Student: The site is on an ArsR/SmtB family transcription factor from Pseudomonadota, and it mixes acidic and basic side chains with histidines and nonpolar helix surface. How can an antibody Fv satisfy the charges while covering the greasy parts?

Target sequence: MNLEQQAQTVSDLLKTLGNPTRLLILCILAERGEMCVTHLHAHLPTSLSQPALSQHLAKMRSEGILTHRQDTQKMYYKISDDKTLRLMQALHDIFCANHGENDEHTNH

Starting Fv: VH: EVQLVESGGGLVQPGGSLRLSCAASGFTFSSYRMSWVRQAPGKGLEWVASIFIFLGLTDYADSVKGRFTISADTSKNTAYLQMNSLRAEDTAVYYCARVELGNMGIGLWGQGTLVTVSS VL: DIQMTQSPSSLSASVGDRVTITCRASQDIDRFLAWYQQKPGKAPKLLIYSASTLQSGVPSRFSGSGSGTDFTLTISSLQPEDFATYYCQQNVLFPWTFGQGTKVEIK

Computed backbone of the complex, before any changes:
Amino acid sequence: MNLEQQAQTVSDLLKTLGNPTRLLILCILAERGEMCVTHLHAHLPTSLSQPALSQHLAKMRSEGILTHRQDTQKMYYKISDDKTLRLMQALHDIFCANHGENDEHTNH
Amino acid sequence: EVQLVESGGGLVQPGGSLRLSCAASGFTFSSYRMSWVRQAPGKGLEWVASIFIFLGLTDYADSVKGRFTISADTSKNTAYLQMNSLRAEDTAVYYCARVELGNMGIGLWGQGTLVTVSS
Amino acid sequence: DIQMTQSPSSLSASVGDRVTITCRASQDIDRFLAWYQQKPGKAPKLLIYSASTLQSGVPSRFSGSGSGTDFTLTISSLQPEDFATYYCQQNVLFPWTFGQGTKVEIK
């Protein structure tokens, strides 16, 4: 794979991760592992509709970030992409390793 | 070794405030969900609050919502429970707890710190 | 909120007995159920997670079963060190909730 194809692949992943809702979904699934849609929805902000959640899940599944399975009447999702997991861990390490006090926000 | 050590418990008057601390060691603190679970004398266990440190996502039991605030400082590997407007029914041993990744069981508990709310 | 109901509230048994404790959820919690043991004056200890998976270091005489709303903790051959109070807990939805506990006494 040449550098241009690698850059496109990384760019596409970053665009998908550049959505707060999809980041939340990925963080919940990284912590909890596999979850059914109903329970996953309950961990997300109440402003997010279940159809909107399903659209995010479908997008990430079509891009190979998530895989799904059906068990009776429940649809389960989990992260299936190792690169996505490693990137999530790196983002966590960069932005949350110095998860500072929320008391340092004084005037200039 | 892997451990949690609570501190900050004590006697406080109704309406008062107290801050509990939970010092963590031996694991990657920022990757976990931390919780506080309390047990009133002679009673069962009650979940109080939790924080998923990675996102700062907090959740509270209805009995403490608006009065208690859970937080974490990753630079100190410490979780906190700020307890305001304390009531007699808040009297309990407070356990700091680490939630296990993937299965959400509470695999690591501190030894607890007693909070007594009494005139 | 999801209520967790344990049965019985207490029991007495002899060393070597098979002991069964049940836990019922007020709604479907899938397999997101944990069992804890607590001895007097001590913090709780995780025994079983995900309804049936034994925590590392827990003796194999402990087992769990169930899914959905009905769950069981079984001690196949009760030992003196198993005198304790046992709690179930759902961890699928906030607020996380515990059962009221089952005290097991050794005769």
């Amino acid at each position: 794979m040449n550098l241009e194809q690698q850059a496109q692949t990384v760019s596409d992943l970053l665009k998908t991760l550049g959505n707060p809702t999809r980041l939340l979904i990925l963080c919940i699934l990284a912590e909890r592992g596999e979850m059914c849609v109903t329970h996953l929805h309950a961990h997300l902000p109440t402003s997010l509709s279940q159809p909107a959640l399903s659209q995010h899940l479908a997008k990430m599944r079509s891009e190979g970030i998530l895989t799904h399975r059906q068990d009776t009447q429940k649809m389960y999702y989990k992260i299936s992409d190792d690169k996505t997991l490693r990137l999530m861990q790196a983002l966590h390490d960069i932005f949350c390793a110095n998860h500072g006090e929320n008391d340092e926000h004084t005037n200039h | 070794e892997v451990q949690l050590v609570e501190s900050g418990g004590g006697l406080v008057q109704p309406g008062g405030s107290l801050r509990l601390s939970c010092a963590a060691s031996g694991f990657t603190f920022s990757s976990y969900r931390m919780s506080w679970v309390r047990q009133a004398p002679g009673k069962g266990l009650e979940w109080v609050a939790s924080i998923f440190i990675f996102l700062g996502l907090t959740d509270y039991a209805d009995s403490v919502k608006g009065r208690f605030t859970i937080s974490a400082d990753t630079s100190k590997n410490t979780a906190y429970l700020q307890m305001n407007s304390l009531r007699a029914e808040d009297t309990a041993v407070y356990y700091c707890a680490r939630v296990e990744l993937g299965n959400m069981g509470i695999g690591l508990w501190g030894q607890g710190t007693l909070v007594t709310v009494s005139s | 909120d999801i209520q967790m109901t344990q049965s019985p509230s207490s029991l007495s048994a002899s060393v070597g007995d098979r002991v069964t404790i049940t836990c019922r959820a007020s709604q479907d919690i899938d397999r997101f159920l944990a069992w804890y043991q607590q001895k007097p004056g001590k913090a709780p200890k995780l025994l079983i997670y995900s309804a049936s998976t034994l925590q590392s270091g827990v003796p194999s005489r402990f087992s769990g079963s169930g899914s959905g709303t009905d769950f069981t903790l079984t001690i196949s051959s009760l030992q003196p060190e198993d005198f304790a109070t046992y709690y179930c807990q759902q961890n699928v939805l906030f607020p996380w909730t515990f059962g009221q506990g089952t005290k097991v006494e050794i005769k």

Tutor: We can take it one design at a time, comparing each with the current lead. All structures and outcomes here come from prediction, not experiment. Numbering is sequential along each chain. Binder residues carry VH or VL, and unprefixed residues are the target's.

Student: What does VH F52N do? That CDR-H2 phenylalanine lies against E31.

Tutor: It is predicted to improve binding and becomes the current lead. The asparagine hydrogen-bonds to E31, whose carboxylate probably prefers a polar donor to a ring.

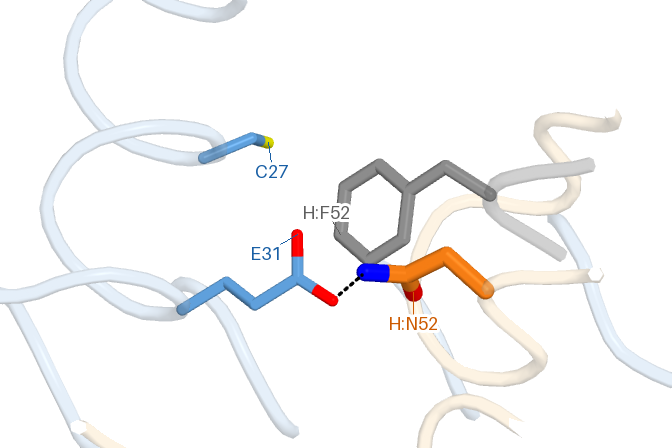
VH F52N beside C27 and E31, with the old side chain gray, the new one orange and target residues blue. Here and below, any dashes link polar atoms that lie close in one sampled model; the description keeps to bonds found in a majority of the models.

Student: And VH F54Y, where the same loop rests on H92?

Tutor: Predicted affinity is about the same, so the current lead stays. The pose shifts, and tyrosine keeps the H92 packing while hydrogen-bonding to the M88 backbone and, through a backbone bond, to H92. Either ring seems to serve.

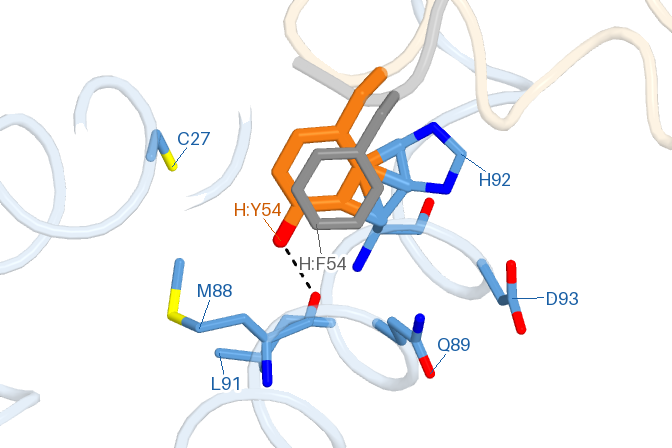
VH F54Y among C27, M88, H92 and neighbors.

Student: VL F94, in CDR-L3, only grazes R32 and H43. What about VL F94L?

Tutor: That is expected to be a weaker binder. Leucine makes no lasting target contact, suggesting that the ring's reach matters even for a light touch.

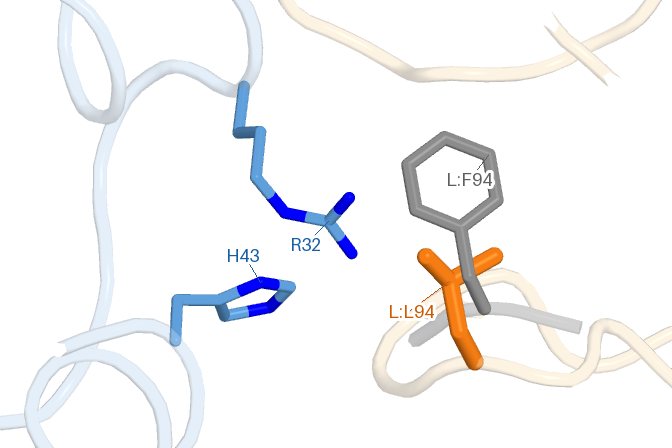
VL F94L with R32 and H43.

Student: What happens with VH L55Y, at the CDR-H2 leucine against C27?

Tutor: Predicted binding is essentially unchanged, and it is not kept. Tyrosine covers C27, A30 and M88, and VL L93 reaches A42, but the broader contact brings no evident gain.

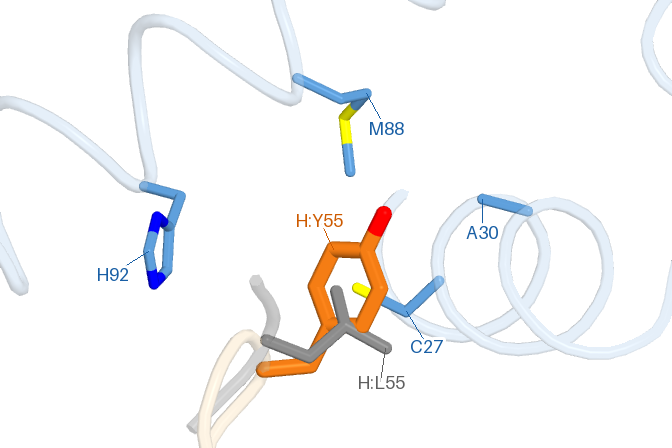
VH L55Y with C27, A30, M88 and H92.

Student: VL I29V trims a CDR-L1 residue that brushes H39. Does that register?

Tutor: Predicted affinity is higher, making this the current lead. Valine still only brushes H39, but VL R31 gains a hydrogen bond to the R32 backbone. The smaller side chain may let the loop settle differently.

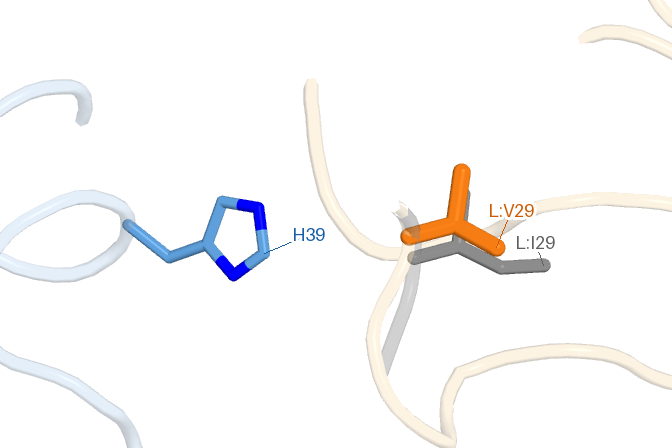
VL I29V next to H39.

Student: How about VH S30T? The CDR-H1 serine has a backbone hydrogen bond with H92.

Tutor: The model sees no real difference, so serine stays. The bond persists, presumably indifferent to an added methyl.

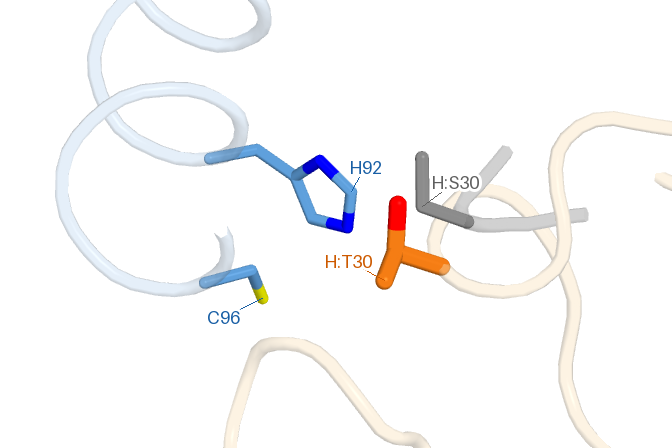
VH S30T with H92 and C96.

Student: Take VH F54S+M104S with VL L93Q. The originals contact, respectively, C27 and H92, E31 and R32, and H39.

Tutor: This design is far less likely to bind, by the model, which cannot place it reliably. Replacing hydrophobic side chains with polar ones plausibly strips away too much packing, though no single mutation can be blamed.

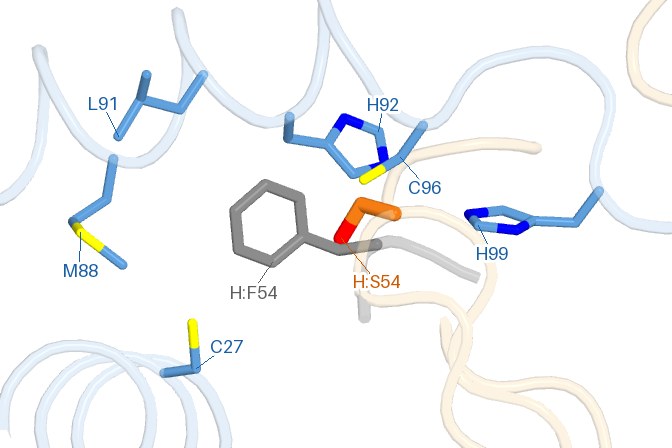
VH F54S, with the variant laid onto the earlier pose, near C27, M88, H92 and C96.

Student: What about VH F54D alone, replacing the ring against C27 and H92?

Tutor: It is predicted to impair binding. Aspartate still meets H92 but loses C27 and sits near the similarly charged D93. The hydrogen bonds from VH S30 to H92 and VL R31 to R32 also go. Repulsion and lost nonpolar surface probably outweigh new packing by VH L55 and VL L93.

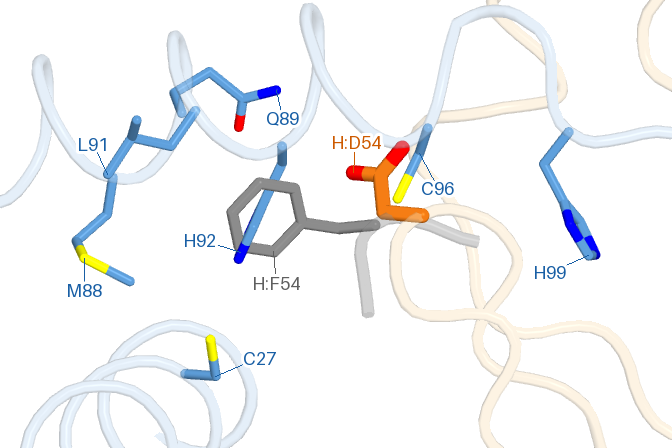
VH F54D among C27, M88, H92 and neighbors.

Student: Consider VH R33K+G56E with VL N91R. VH R33 forms a salt bridge with E31 close to R32, VH G56 has no stable contact, and VL N91 has a backbone hydrogen bond with R32.

Tutor: Predicted affinity is much lower, and no dependable pose emerges. Another arginine near R32 could be repulsive, and lysine may pair less well with E31, but the effects cannot be separated.

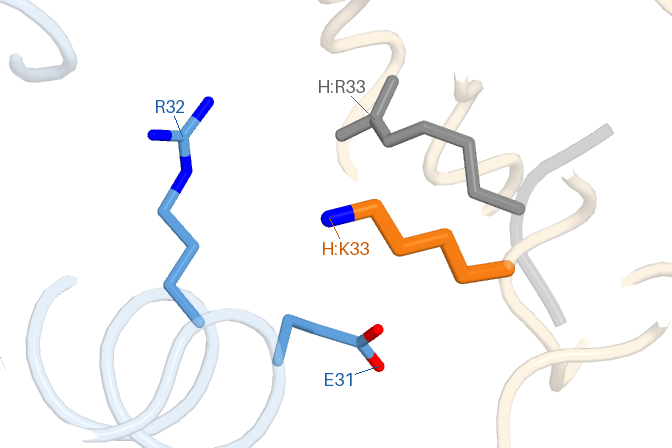
VH R33K with E31 and R32.

Student: And VH G102K with VL V29I+V92L? The CDR-H3 glycine bonds to E31, backbone to backbone. VL V29 skims H39, while VL V92 lies against H39 and makes backbone hydrogen bonds with R32 and H43.

Tutor: A much weaker binder is expected. The pose shifts, and lysine bonds to the A30 backbone instead. The mutated VL positions keep their contacts, but VL R31 loses its bonds to R32 and E34, and VL L93 leaves H39. Losing glycine may distort the loop, although this design also undoes a favorable mutation.

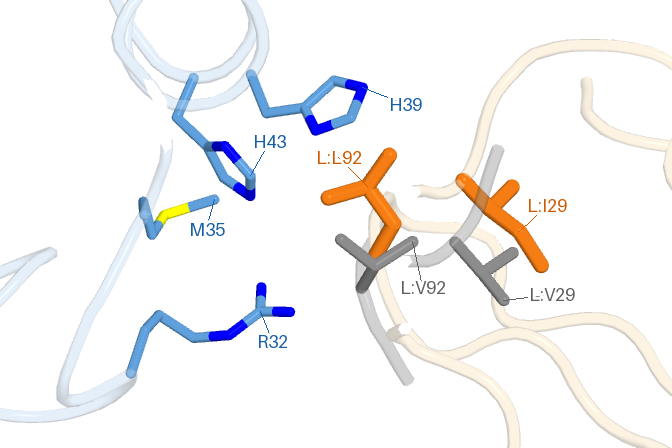
VL V92L and V29I with R32, M35, H39 and H43.

Student: What of VL N91E+V92Y+W96Q? In this CDR-L3 set, the first two have those backbone bonds and the H39 contact, and the tryptophan is just within reach of R32.

Tutor: Binding is predicted to be impaired. Those contacts survive, tyrosine adds a backbone bond with H39, and VL F32 meets H39 too. However, VL D28 loses its bond to H39, and VL R31 its bonds to R32 and E34. The set may unsettle neighboring CDR-L1.

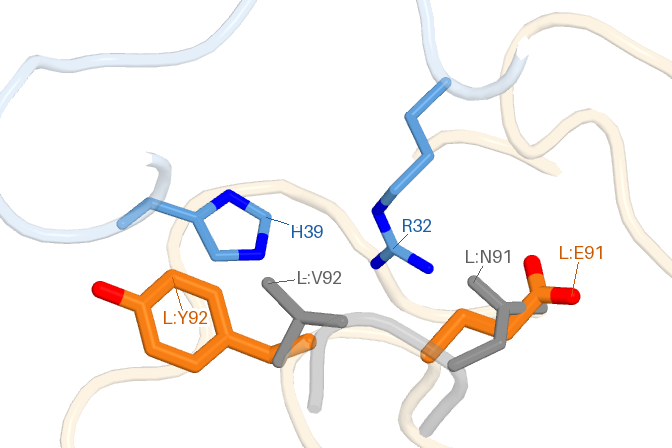
VL V92Y and N91E with R32 and H39.

Student: VL D30, in CDR-L1, leans on Y76 and hydrogen-bonds to it. How does VL D30F fare?

Tutor: By the model, it is far less likely to bind. The Fv adopts a different pose, with phenylalanine against S80, D82 and L85. The aspartate's polar pairing probably helps fix the original orientation.

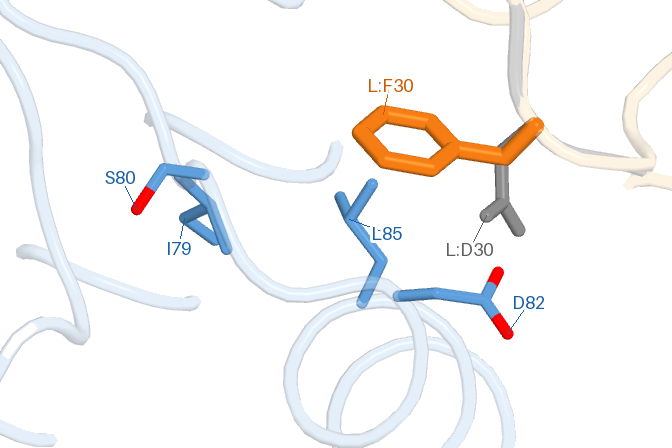
VL D30F, with the old binder laid onto the new pose, near I79, S80, D82 and L85.

Student: And VH L101A, at a CDR-H3 leucine that hardly reaches E31?

Tutor: Predicted affinity holds level, and the current lead stands. Alanine makes the same faint contact, so the leucine's bulk seems to contribute little.

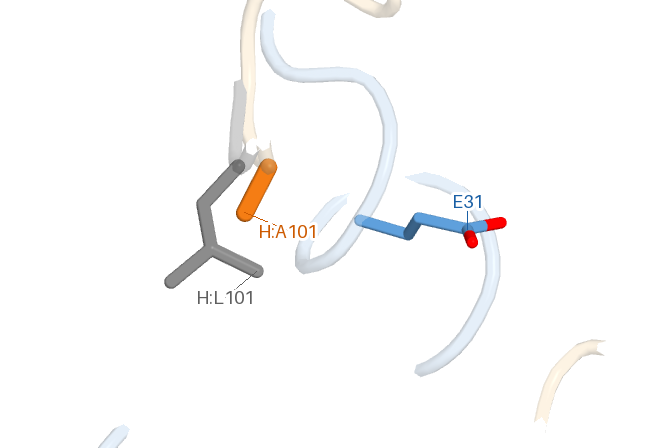
VH L101A beside E31.

Student: VH L57F enlarges a CDR-H2 residue that grazes L24. What follows?

Tutor: It is expected to bind about equally well and is not adopted. The ring does settle against L24, so the contacts leave the flat result unexplained.

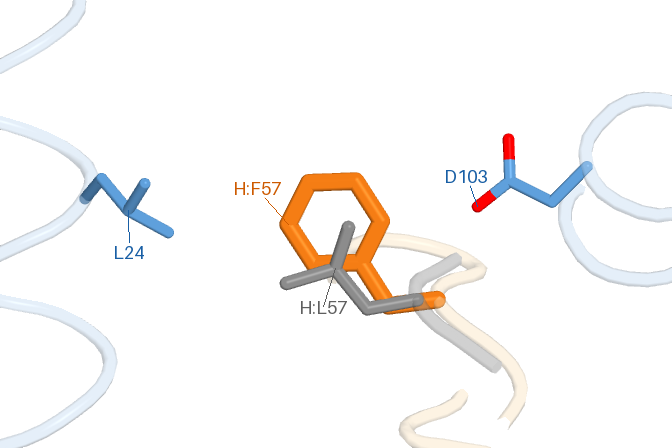
VH L57F with L24 and D103.

Student: What about VH R33Y, at the arginine that pairs with E31 but lies near R32?

Tutor: Predicted affinity is lower. Tyrosine removes the like-charge encounter and hydrogen-bonds to R32, but the salt bridge is gone, as are the contact of VH M104 with E31 and the bond from VL V92 to R32. The bridge is apparently worth some repulsion.

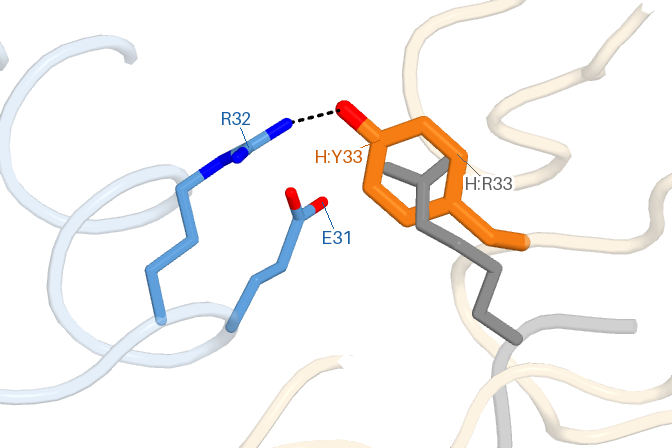
VH R33Y with E31 and R32.

Student: Now VH L55V+L101I with VL F32W. The leucines respectively contact C27 and skim E31, and the CDR-L1 phenylalanine lightly touches R32, E34 and M35.

Tutor: This is expected to be a stronger binder, and it becomes the current lead. Valine keeps C27, isoleucine brushes A30 and E31, and tryptophan sits firmly against R32 and M35. VL L93 gains A42, while VL R31 loses its bonds to R32 and E34, so those seem dispensable. Better packing is a plausible cause, but this design alone cannot assign credit.

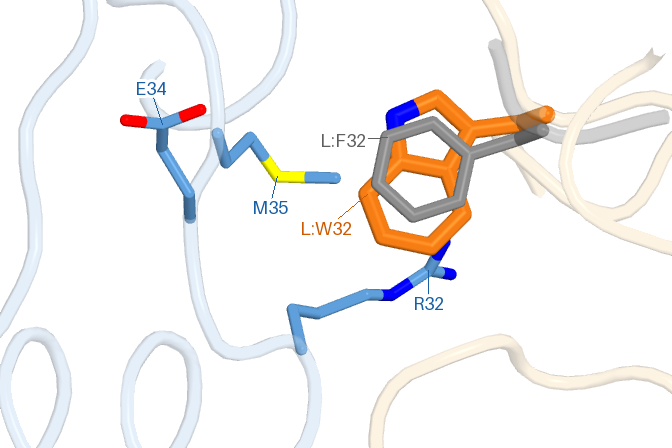
VL F32W with R32, E34 and M35.

Student: VL D28, also in CDR-L1, has a salt bridge with K74 and a backbone bond with H39. What does VL D28L do?

Tutor: The mutation is predicted to impair binding. Leucine keeps the backbone bond and lies against H39 and K74, but its position's salt bridge is lost, along with one from VL D30 to K74. Nonpolar contact seems a poor substitute for acids around this lysine.

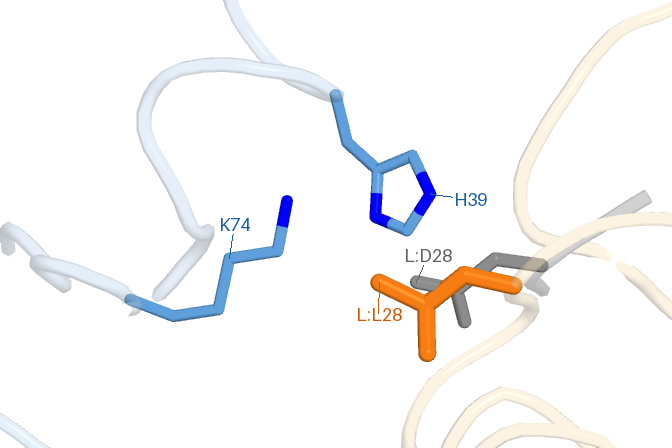
VL D28L with H39 and K74.

Student: And VL W32F, restoring phenylalanine where tryptophan covers R32 and M35?

Tutor: Predicted affinity falls, so tryptophan stays. The smaller ring only skims R32, E34 and M35, VL L93 loses A42, and VH R33 again lies near R32, though VL R31 regains its E34 bond. This isolates tryptophan as a contributor, probably because its broad face suits arginine and methionine.

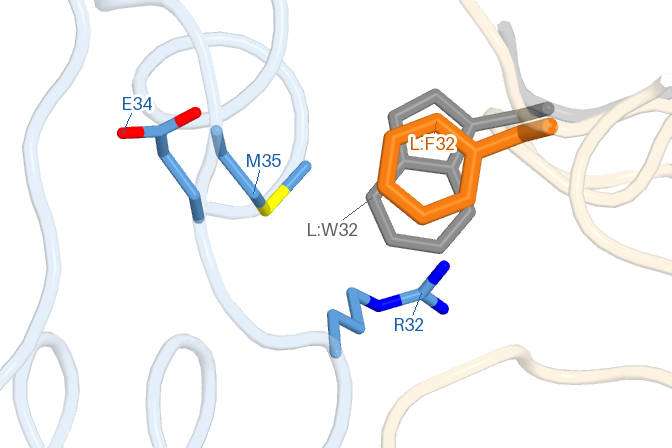
VL W32F with R32, E34 and M35.

Student: Which design is best overall?

Tutor: The one carrying VH F52N+L55V+L101I and VL I29V+F32W. Its predicted affinity is far higher than the starting Fv's, and its interface is modelled with confidence.

Final Fv: VH: EVQLVESGGGLVQPGGSLRLSCAASGFTFSSYRMSWVRQAPGKGLEWVASINIFVGLTDYADSVKGRFTISADTSKNTAYLQMNSLRAEDTAVYYCARVEIGNMGIGLWGQGTLVTVSS VL: DIQMTQSPSSLSASVGDRVTITCRASQDVDRWLAWYQQKPGKAPKLLIYSASTLQSGVPSRFSGSGSGTDFTLTISSLQPEDFATYYCQQNVLFPWTFGQGTKVEIK

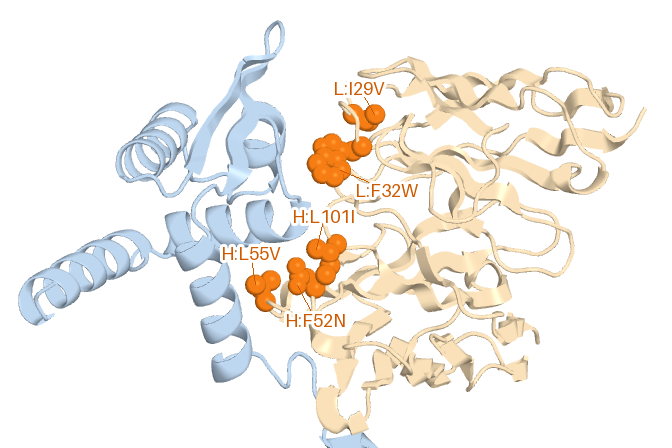
The final complex, with the target pale blue, the binder pale orange and side chains that differ from the start as orange spheres.

Student: So what does this target want from a binder?

Tutor: The predictions favor complementary partners for its charges. E31 takes arginine at VH 33, a polar donor at VH 52 and a backbone bond from VH G102. K74 and Y76 take the aspartates at VL 28 and 30.

Around those, they favor aromatic rings: phenylalanine or tyrosine at VH 54 against H92, tryptophan at VL 32 over R32 and M35, and phenylalanine at VL 94 by H43. Valine is preferred to isoleucine at VL 29. VH M104 and VL 91 to 93 also line the interface, though their individual importance is untested.

Extra bulk at VH 55 or 57 brings no predicted gain. The models argue against an acid near D93, against stripping several hydrophobic contacts at once, and against trading the charged anchors for nonpolar or aromatic side chains.